# Fitting an antibody Fv to a DjlA N-terminal domain protein

A helical surface crowded with charged side chains poses an awkward problem: a binder must compensate for the water it strips from polar groups while finding nonpolar surface to bury. Here that surface belongs to a co-chaperone DjlA N-terminal domain-containing protein from Bacteroidales, and the binder is an antibody Fv. All structures and shifts in binding are computed, with no measurement to confirm them.

Target: MEELTHDAKIAVLRILNDIINADNIVKDIEVENMNEIARSFELADNYMDEVNNLVTLQALSIVRALSIDLKEKIAQMMGKMIVIDEDINYNEVKLYNAVCESCNIERDFNVEDYPGLTFSGPFVNPEDLMNII

Starting design: VH: QVQLVQSGAEVKKPGASVKVSCKASGYTFTDYSINWVRQAPGQGLEWMGDIFPLIGLTQYDKKFQGRVTMTRDTSISTAYMELSRLRSDDTAVYYCARLTGGRRRDDREDVWGQGTTVTVSS VL: DIQMTQSPSFLSASVGDRVTITCRASQGIRDYLAWYQQKPEKAPKRLIYAADNLVSGVPSRFSGSGSGTEFTLTISSLQPEDFATYYCQQLGDVPWTFGQGTKLEIK

Computed backbone of the complex, before any changes:
């Protein structure tokens, strides 16, 4: 696998963090997945300091510049995060689609592939969703 | 039905600016990028840039960087392309298009505006 | 930037002929390539996505192939309505460059 720079690793984690916070409900399994990814990136235990300090638009700009191969891996990471808690959250799906559109990423996730999962969370106005990010 | 309707033809002098509008209907405007593509008389297609309306995020071909500005107004589902410091070789038909459904293994149909002719002459 | 070179730029053929148009990318773009048809005074229309997939409603006489840097569009038996200009577009990296086009005219 092509290696990510440190800045790109933080940008990926920023985007994933935004996804898990899309409905203001963060599950333990999502946090565990974040930490597993950070460990695989060989990041320090306090990596969230850098993640929180990076603005979402900066993170999108970094990811947009990556290779096609890296973008496909990032799409897989985002898709896994959306389904990891066994519910499909509408706001997470909207944010996934927005990230893919913003970064020129081919989508790996399709709601229609998961008909047995429950659909949770109220619909949030797109402008309000961007305020969370 | 999904539709993109553009503003009418423009005649401009060198050095002026032009702003072309592209009104979307029949779909959720904020979900898809709008691309701008131009075609000079007798020439091929030239991608200029795009905008993602949800957050206003733009990317431009470097050929137009510094002269082009793409914006949108989500309240009326309308995208805009403004080209400044016009030259005679900017004479072209300017298209807006929703192209996200054809970039990869996504079979959503491309949608094009009807085109806006911009003529730059003294 | 990724440059797209189409060949030929101009092609004269008869109804019923098999026609092949090629695109070459200056660097690898995997299968991120689309083909468009444009008739005079009309907006372009996508025919092929992801190098070899037909857009719904496009006649089966159109086919695409290739990956990496070399791609082809084939029309297996040319019909009167197929006389148009054809463009490839790469979708591997911004800017989303088009080829210069291939004008297909009746012989």
């Amino acid at each position: 696998m092509e290696e990510l720079t440190h800045d790109a690793k933080i940008a990926v984690l920023r985007i994933l963090n935004d996804i898990i916070n899309a409905d203001n409900i963060v599950k333990d399994i999502e946090v565990e997945n974040m930490n597993e990814i950070a460990r695989s990136f060989e990041l320090a235990d306090n990596y969230m300091d850098e993640v929180n300090n990076l603005v979402t638009l900066q993170a999108l700009s970094i990811v947009r510049a990556l290779s096609i191969d890296l973008k496909e891996k990032i799409a897989q990471m985002m898709g896994k995060m959306i389904v990891i808690d066994e519910d499909i959250n509408y706001n997470e799906v909207k944010l996934y689609n927005a990230v893919c559109e913003s970064c020129n990423i081919e989508r790996d996730f399709n709601v229609e592939d998961y008909p047995g999962l429950t659909f949770s969370g109220p619909f949030v106005n797109p402008e309000d969703l961007m305020n969370i990010i | 039905q999904v539709q993109l309707v553009q503003s009418g033809a423009e005649v401009k002098k060198p050095g002026a600016s032009v702003k072309v509008s592209c009104k979307a209907s029949g779909y959720t405007f904020t979900d898809y990028s709008i691309n701008w593509v131009r075609q000079a008389p007798g020439q091929g297609l030239e991608w200029m840039g795009d905008i993602f309306p949800l957050i206003g995020l733009t990317q431009y071909d470097k050929k137009f960087q510094g002269r082009v500005t793409m914006t949108r107004d989500t309240s009326i589902s309308t995208a805009y392309m403004e080209l400044s410091r016009l030259r005679s070789d900017d004479t072209a038909v300017y298209y807006c298009a929703r192209l996200t459904g054809g970039r990869r293994r996504d079979d959503r149909e491309d949608v094009w505006g009807q085109g806006t002719t911009v003529t730059v002459s003294s | 930037d990724i440059q797209m070179t189409q060949s030929p730029s101009f092609l004269s053929a008869s109804v019923g002929d098999r026609v092949t148009i090629t695109c070459r990318a200056s660097q690898g773009i995997r299968d991120y390539l689309a083909w468009y048809q444009q008739k005079p005074e009309k907006a372009p229309k996508r025919l092929i996505y992801a190098a070899d997939n037909l857009v719904s409603g496009v006649p089966s006489r159109f086919s695409g192939s290739g990956s990496g840097t070399e791609f082809t569009l084939t029309i297996s038996s040319l019909q009167p309505e197929d006389f148009a200009t054809y463009y490839c577009q790469q979708l591997g990296d911004v800017p989303w460059t088009f080829g210069q086009g291939t004008k297909l005219e009746i012989k």

The prefixes H: and L: mark the antibody's heavy and light chains, and residues without a prefix are the target's. Numbering is sequential along each chain, without an antibody numbering scheme.

## The heavy chain along the Lys94 to Ser102 helix

The first candidate is H:D31Y/H:Q59T/H:R103S. H:Asp31 forms a salt bridge with Lys94, H:Gln59 hydrogen-bonds to Asn104, and H:Arg103 has no steady partner. The combination is predicted to be strongly deleterious, and no reliable pose emerges. Losing the polar pairings is a plausible cause, but no single change can be blamed.

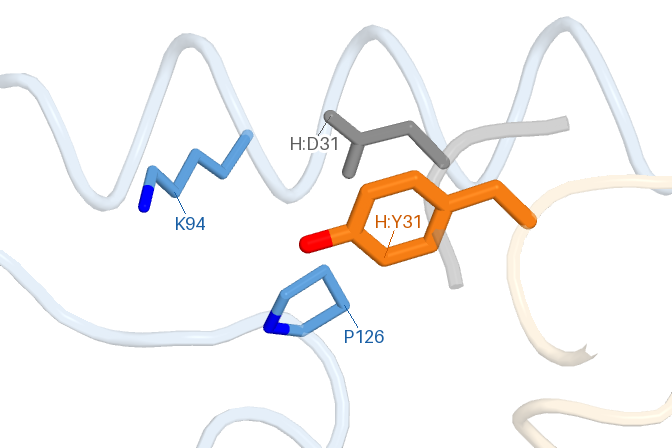
H:D31Y beside Lys94 and Pro126, with the old side chain gray, the new one orange and target residues blue. Only one of the repeated predictions is pictured each time, with dashes for its possible hydrogen bonds; some don't hold up in repeat predictions, and the text doesn't count them.

H:F52Y adds a hydroxyl to the CDR-H2 ring that lies against Ala98, Glu101 and Ser102. This is predicted to weaken binding. The tyrosine keeps the same neighbours, but H:Leu54 loses its contact with Met130, so accommodating the hydroxyl may disturb the loop.

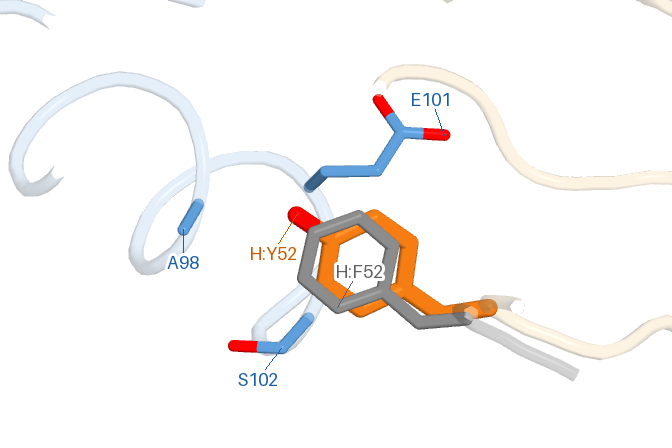
H:F52Y with Ala98, Glu101 and Ser102.

## The CDR3 loops around Asn104 and Glu106

Again on the starting design, L:L91R replaces a CDR-L3 leucine that makes no lasting target contact. The candidate is predicted to bind more tightly and becomes the best design so far. The arginine lies against Glu106 and forms a salt bridge with it, while H:Gly102 gains a backbone hydrogen bond to the same residue. Engaging this glutamate apparently outweighs the costs, which include the bridge from L:Arg30 to Glu72.

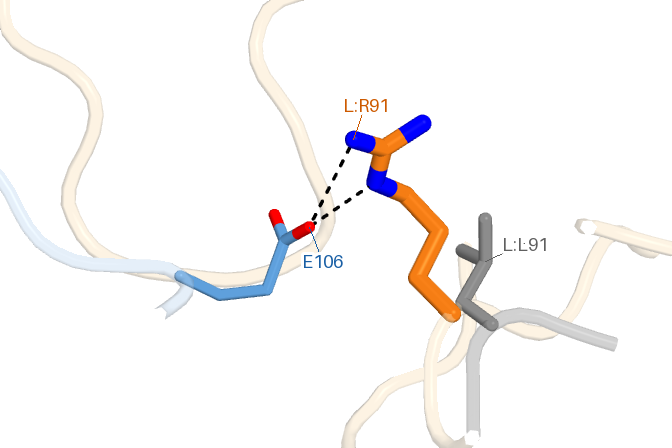
L:L91R with Glu106.

H:G102Q puts a side chain on the CDR-H3 glycine that now bonds to Glu106. The predicted effect is deleterious. The backbone bond survives, but L:Arg91 no longer rests against Glu106, suggesting that glutamine unsettles the local fit in this setting.

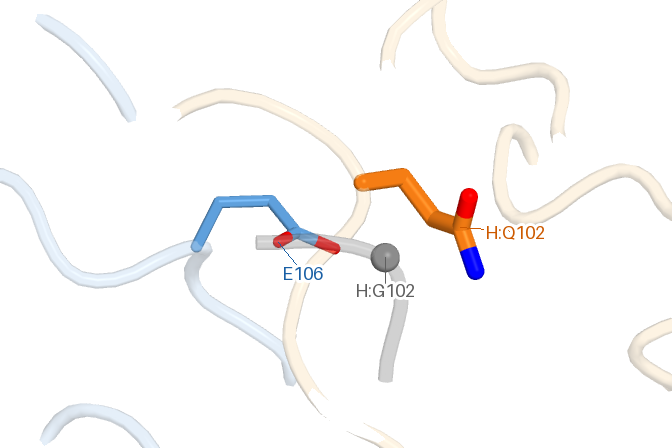
H:G102Q with Glu106.

L:G92S changes a CDR-L3 glycine that only grazes Ile68. It is predicted to be neutral and is not kept. Serine makes equally little contact, although the pose shifts: CDR-H1 gains contacts with Asn97, Asn110 and Val111, while some packing against Glu101 and Glu106 disappears. Gains and losses may simply cancel.

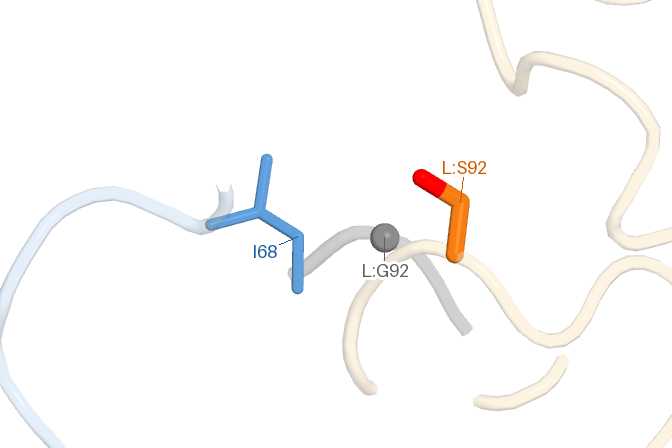
L:G92S with Ile68.

L:W96L substitutes leucine for the CDR-L3 tryptophan resting against Asn104. Binding is predicted to weaken sharply. Leucine hardly reaches the asparagine, which suggests that the broad indole supplies a surface that a smaller, branched side chain cannot.

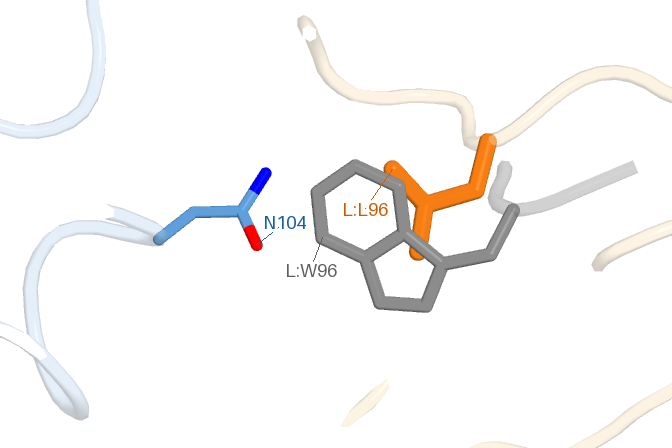
L:W96L with Asn104.

In H:Y32M/H:D106N/L:R91V, the old H:Tyr32 and H:Asp106 merely brush Glu101 and Asp108, respectively, whereas L:Arg91 pairs with Glu106. This candidate is predicted to bind more weakly. Methionine remains marginal, and neither asparagine nor valine holds a target contact. The lost salt bridge is the likeliest explanation, given the earlier result for arginine alone, though the other changes may contribute.

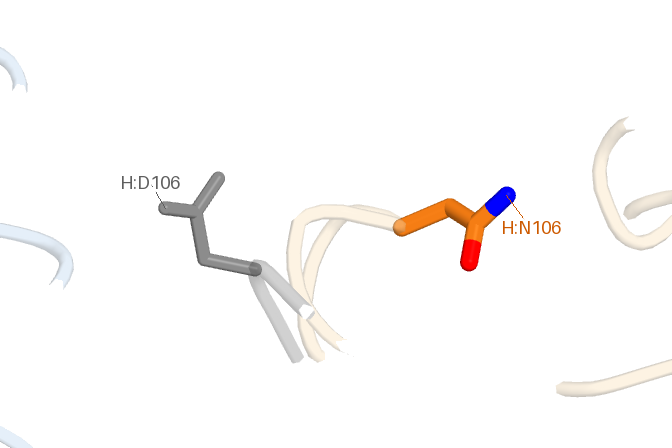
H:D106N, with the old binder laid onto the new pose and no target residue near enough to draw.

## The contacts around Ala98 and Glu101

H:F52L exchanges the ring covering Ala98, Glu101 and Ser102 for an aliphatic side chain. It is predicted to be strongly deleterious, and the complex cannot be placed with confidence. Hydrophobicity alone seems insufficient here, and the ring's size and flat shape probably matter.

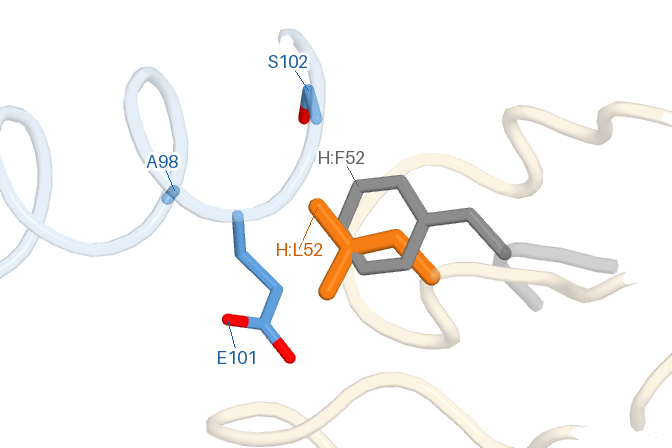
H:F52L with Ala98, Glu101 and Ser102.

H:S33R/H:F52N/H:R103G replaces the same ring along with H:Ser33, which packs against and hydrogen-bonds to Glu101, and H:Arg103, which by now pairs with Glu72 and lies near the like charge of Arg107. Much weaker binding is predicted, again without a trustworthy pose. Losing the phenylalanine could suffice, and arginine may be too bulky for the serine's place, but these effects cannot be separated.

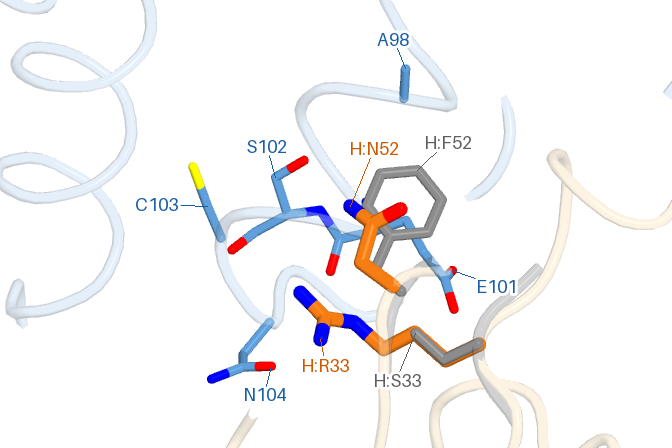
H:S33R/H:F52N laid onto the earlier design's pose, with Ala98, Glu101, Ser102, Cys103 and Asn104.

## CDR-H3 and the region around Arg64

H:G101T/H:G102Q/L:V94D alters both CDR3 loops. H:Gly101 skims Glu106, H:Gly102 makes its backbone bond there, and L:Val94 just reaches Asn104. Together the changes are predicted to strengthen binding, and all are carried forward with L:L91R.

In a shifted pose, H:Thr101 meets Glu101 and H:Gln102 lies against Glu106. L:Asp94 forms salt bridges with Arg64 and Lys71 and a hydrogen bond with Asn104, while H:Asp50 also pairs with Arg64. Matching this basic patch with carboxylates is an attractive explanation, although the aspartate is never tested alone. H:G102Q was unfavorable by itself, so either its new surroundings suit it or the other changes cover its cost.

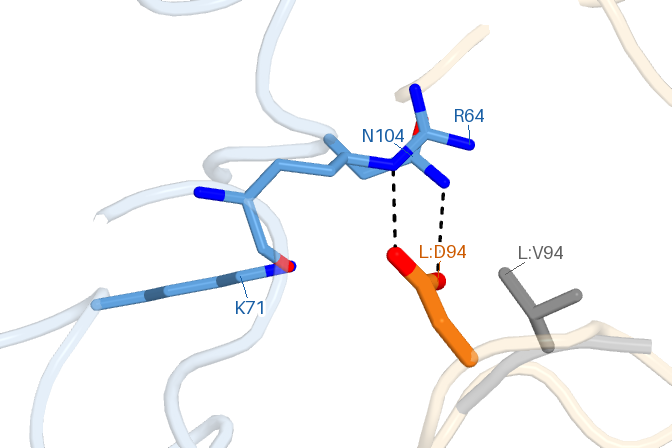
L:V94D with Arg64, Lys71 and Asn104.

H:T101V/H:R104N/H:D107E stays within CDR-H3. H:Thr101 contacts Glu101, H:Arg104 has a salt bridge to Glu72 and a backbone bond to Glu106, and H:Asp107 pairs with Arg107. The set is predicted to be deleterious. The pose moves and valine settles against Ile105 and Glu106, but asparagine only grazes Arg107 and Asp108, and glutamate finds no stable partner. The new packing probably fails to repay the lost salt bridges.

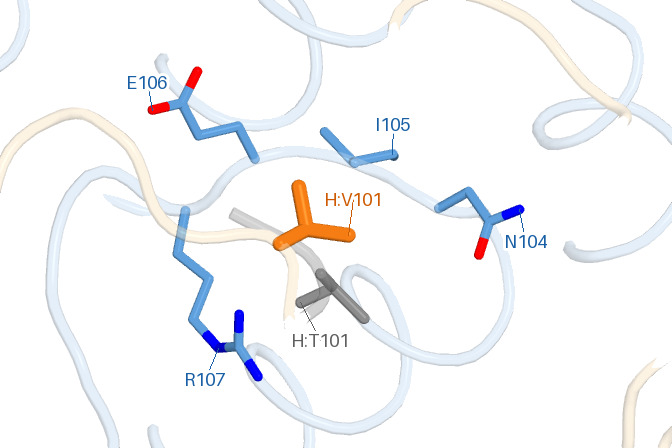
H:T101V with Asn104, Ile105, Glu106 and Arg107, the old binder laid onto the new pose.

H:F52W/H:Q59M/H:R103K enlarges the ring over Ala98, Glu101 and Ser102. It also replaces H:Gln59, now against Arg64, and H:Arg103, which touches Ile68 and makes backbone-mediated hydrogen bonds with Asn104 and Glu106. The candidate is predicted to bind far more weakly. Tryptophan reaches Leu60 but leaves Glu101, methionine stays against Arg64, and lysine retains only a glancing contact with Glu106. An oversized ring, the loss of the arginine's hydrogen bonds, or both could be responsible.

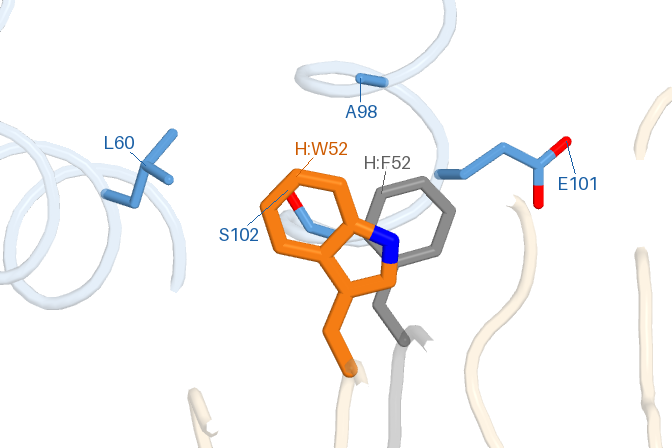
H:F52W with Leu60, Ala98, Glu101 and Ser102.

## The helices from Leu57 to Glu72

H:L57F enlarges a CDR-H2 leucine that contacts the target's Leu57 and Ser102. The change is predicted to be beneficial and joins the best design so far. Phenylalanine keeps both neighbours and adds Leu60 and Ser61, while L:Asp93 gains a hydrogen bond to the Ile68 backbone. Fuller coverage of this partly nonpolar patch probably outweighs some packing lost elsewhere.

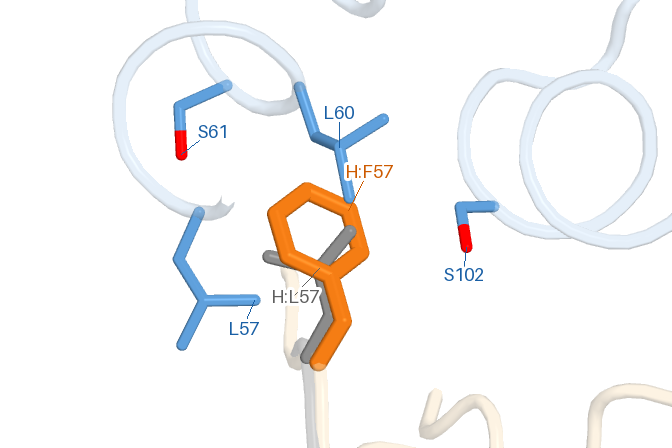
H:L57F with the target's Leu57, Leu60, Ser61 and Ser102.

L:Y32H replaces the CDR-L1 tyrosine that leans on Ile68 and hydrogen-bonds to Glu72. It is predicted to weaken binding and is set aside. Histidine preserves both interactions and adds a hydrogen bond to Glu106, so its own contacts do not explain the result. The cost may lie farther away, where L:Asp94 loses its bridge to Lys71 and H:Arg103 its bond to the Asn104 backbone.

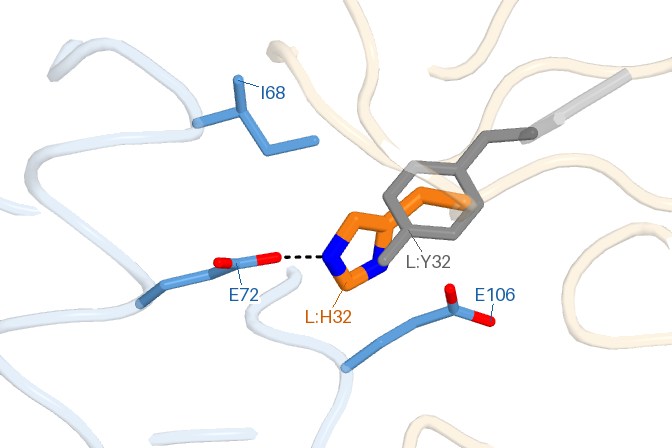
L:Y32H with Ile68, Glu72 and Glu106.

## The assembled interface

The best design overall carries H:L57F/H:G101T/H:G102Q/L:L91R/L:V94D. It is predicted to bind far more tightly than the start, with a confidently modelled interface.

Final design: VH: QVQLVQSGAEVKKPGASVKVSCKASGYTFTDYSINWVRQAPGQGLEWMGDIFPLIGFTQYDKKFQGRVTMTRDTSISTAYMELSRLRSDDTAVYYCARLTTQRRRDDREDVWGQGTTVTVSS VL: DIQMTQSPSFLSASVGDRVTITCRASQGIRDYLAWYQQKPEKAPKRLIYAADNLVSGVPSRFSGSGSGTEFTLTISSLQPEDFATYYCQQRGDDPWTFGQGTKLEIK

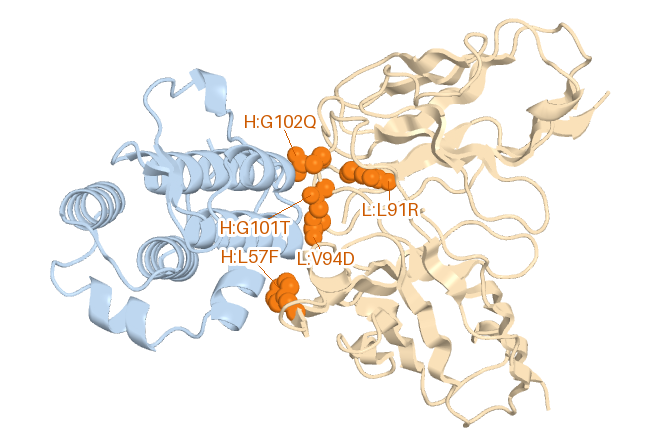
The whole final complex, with the target pale blue, the binder pale orange and side chains that differ from the start as orange spheres.

The predictions favor aromatic surfaces of particular sizes: H:Phe52 against Ala98 and Glu101, H:Phe57 over Leu57 and Leu60, L:Trp96 against Asn104, and L:Tyr32 beside Ile68 and Glu72.

Around these, they favor charges matched patch by patch. L:Asp94 and H:Asp50 face the basic Arg64 and Lys71 region, H:Asp31 meets Lys94, and L:Arg30 meets Asp69 and Glu72. Hydrogen bonds tie the small H:Ser33 to Glu101, and H:Arg103 and H:Arg104 to the loop from Asn104 to Glu106, though none of these polar residues is tested alone. L:Arg91 is favored over leucine when introduced, but its Glu106 bridge is not among the final model's main contacts.

The predictions argue against resizing or hydroxylating H:Phe52, shrinking L:Trp96, or giving up established salt bridges for a little packing. They also favor judging each change across the whole interface, because a side chain can gain contacts while the complex loses others.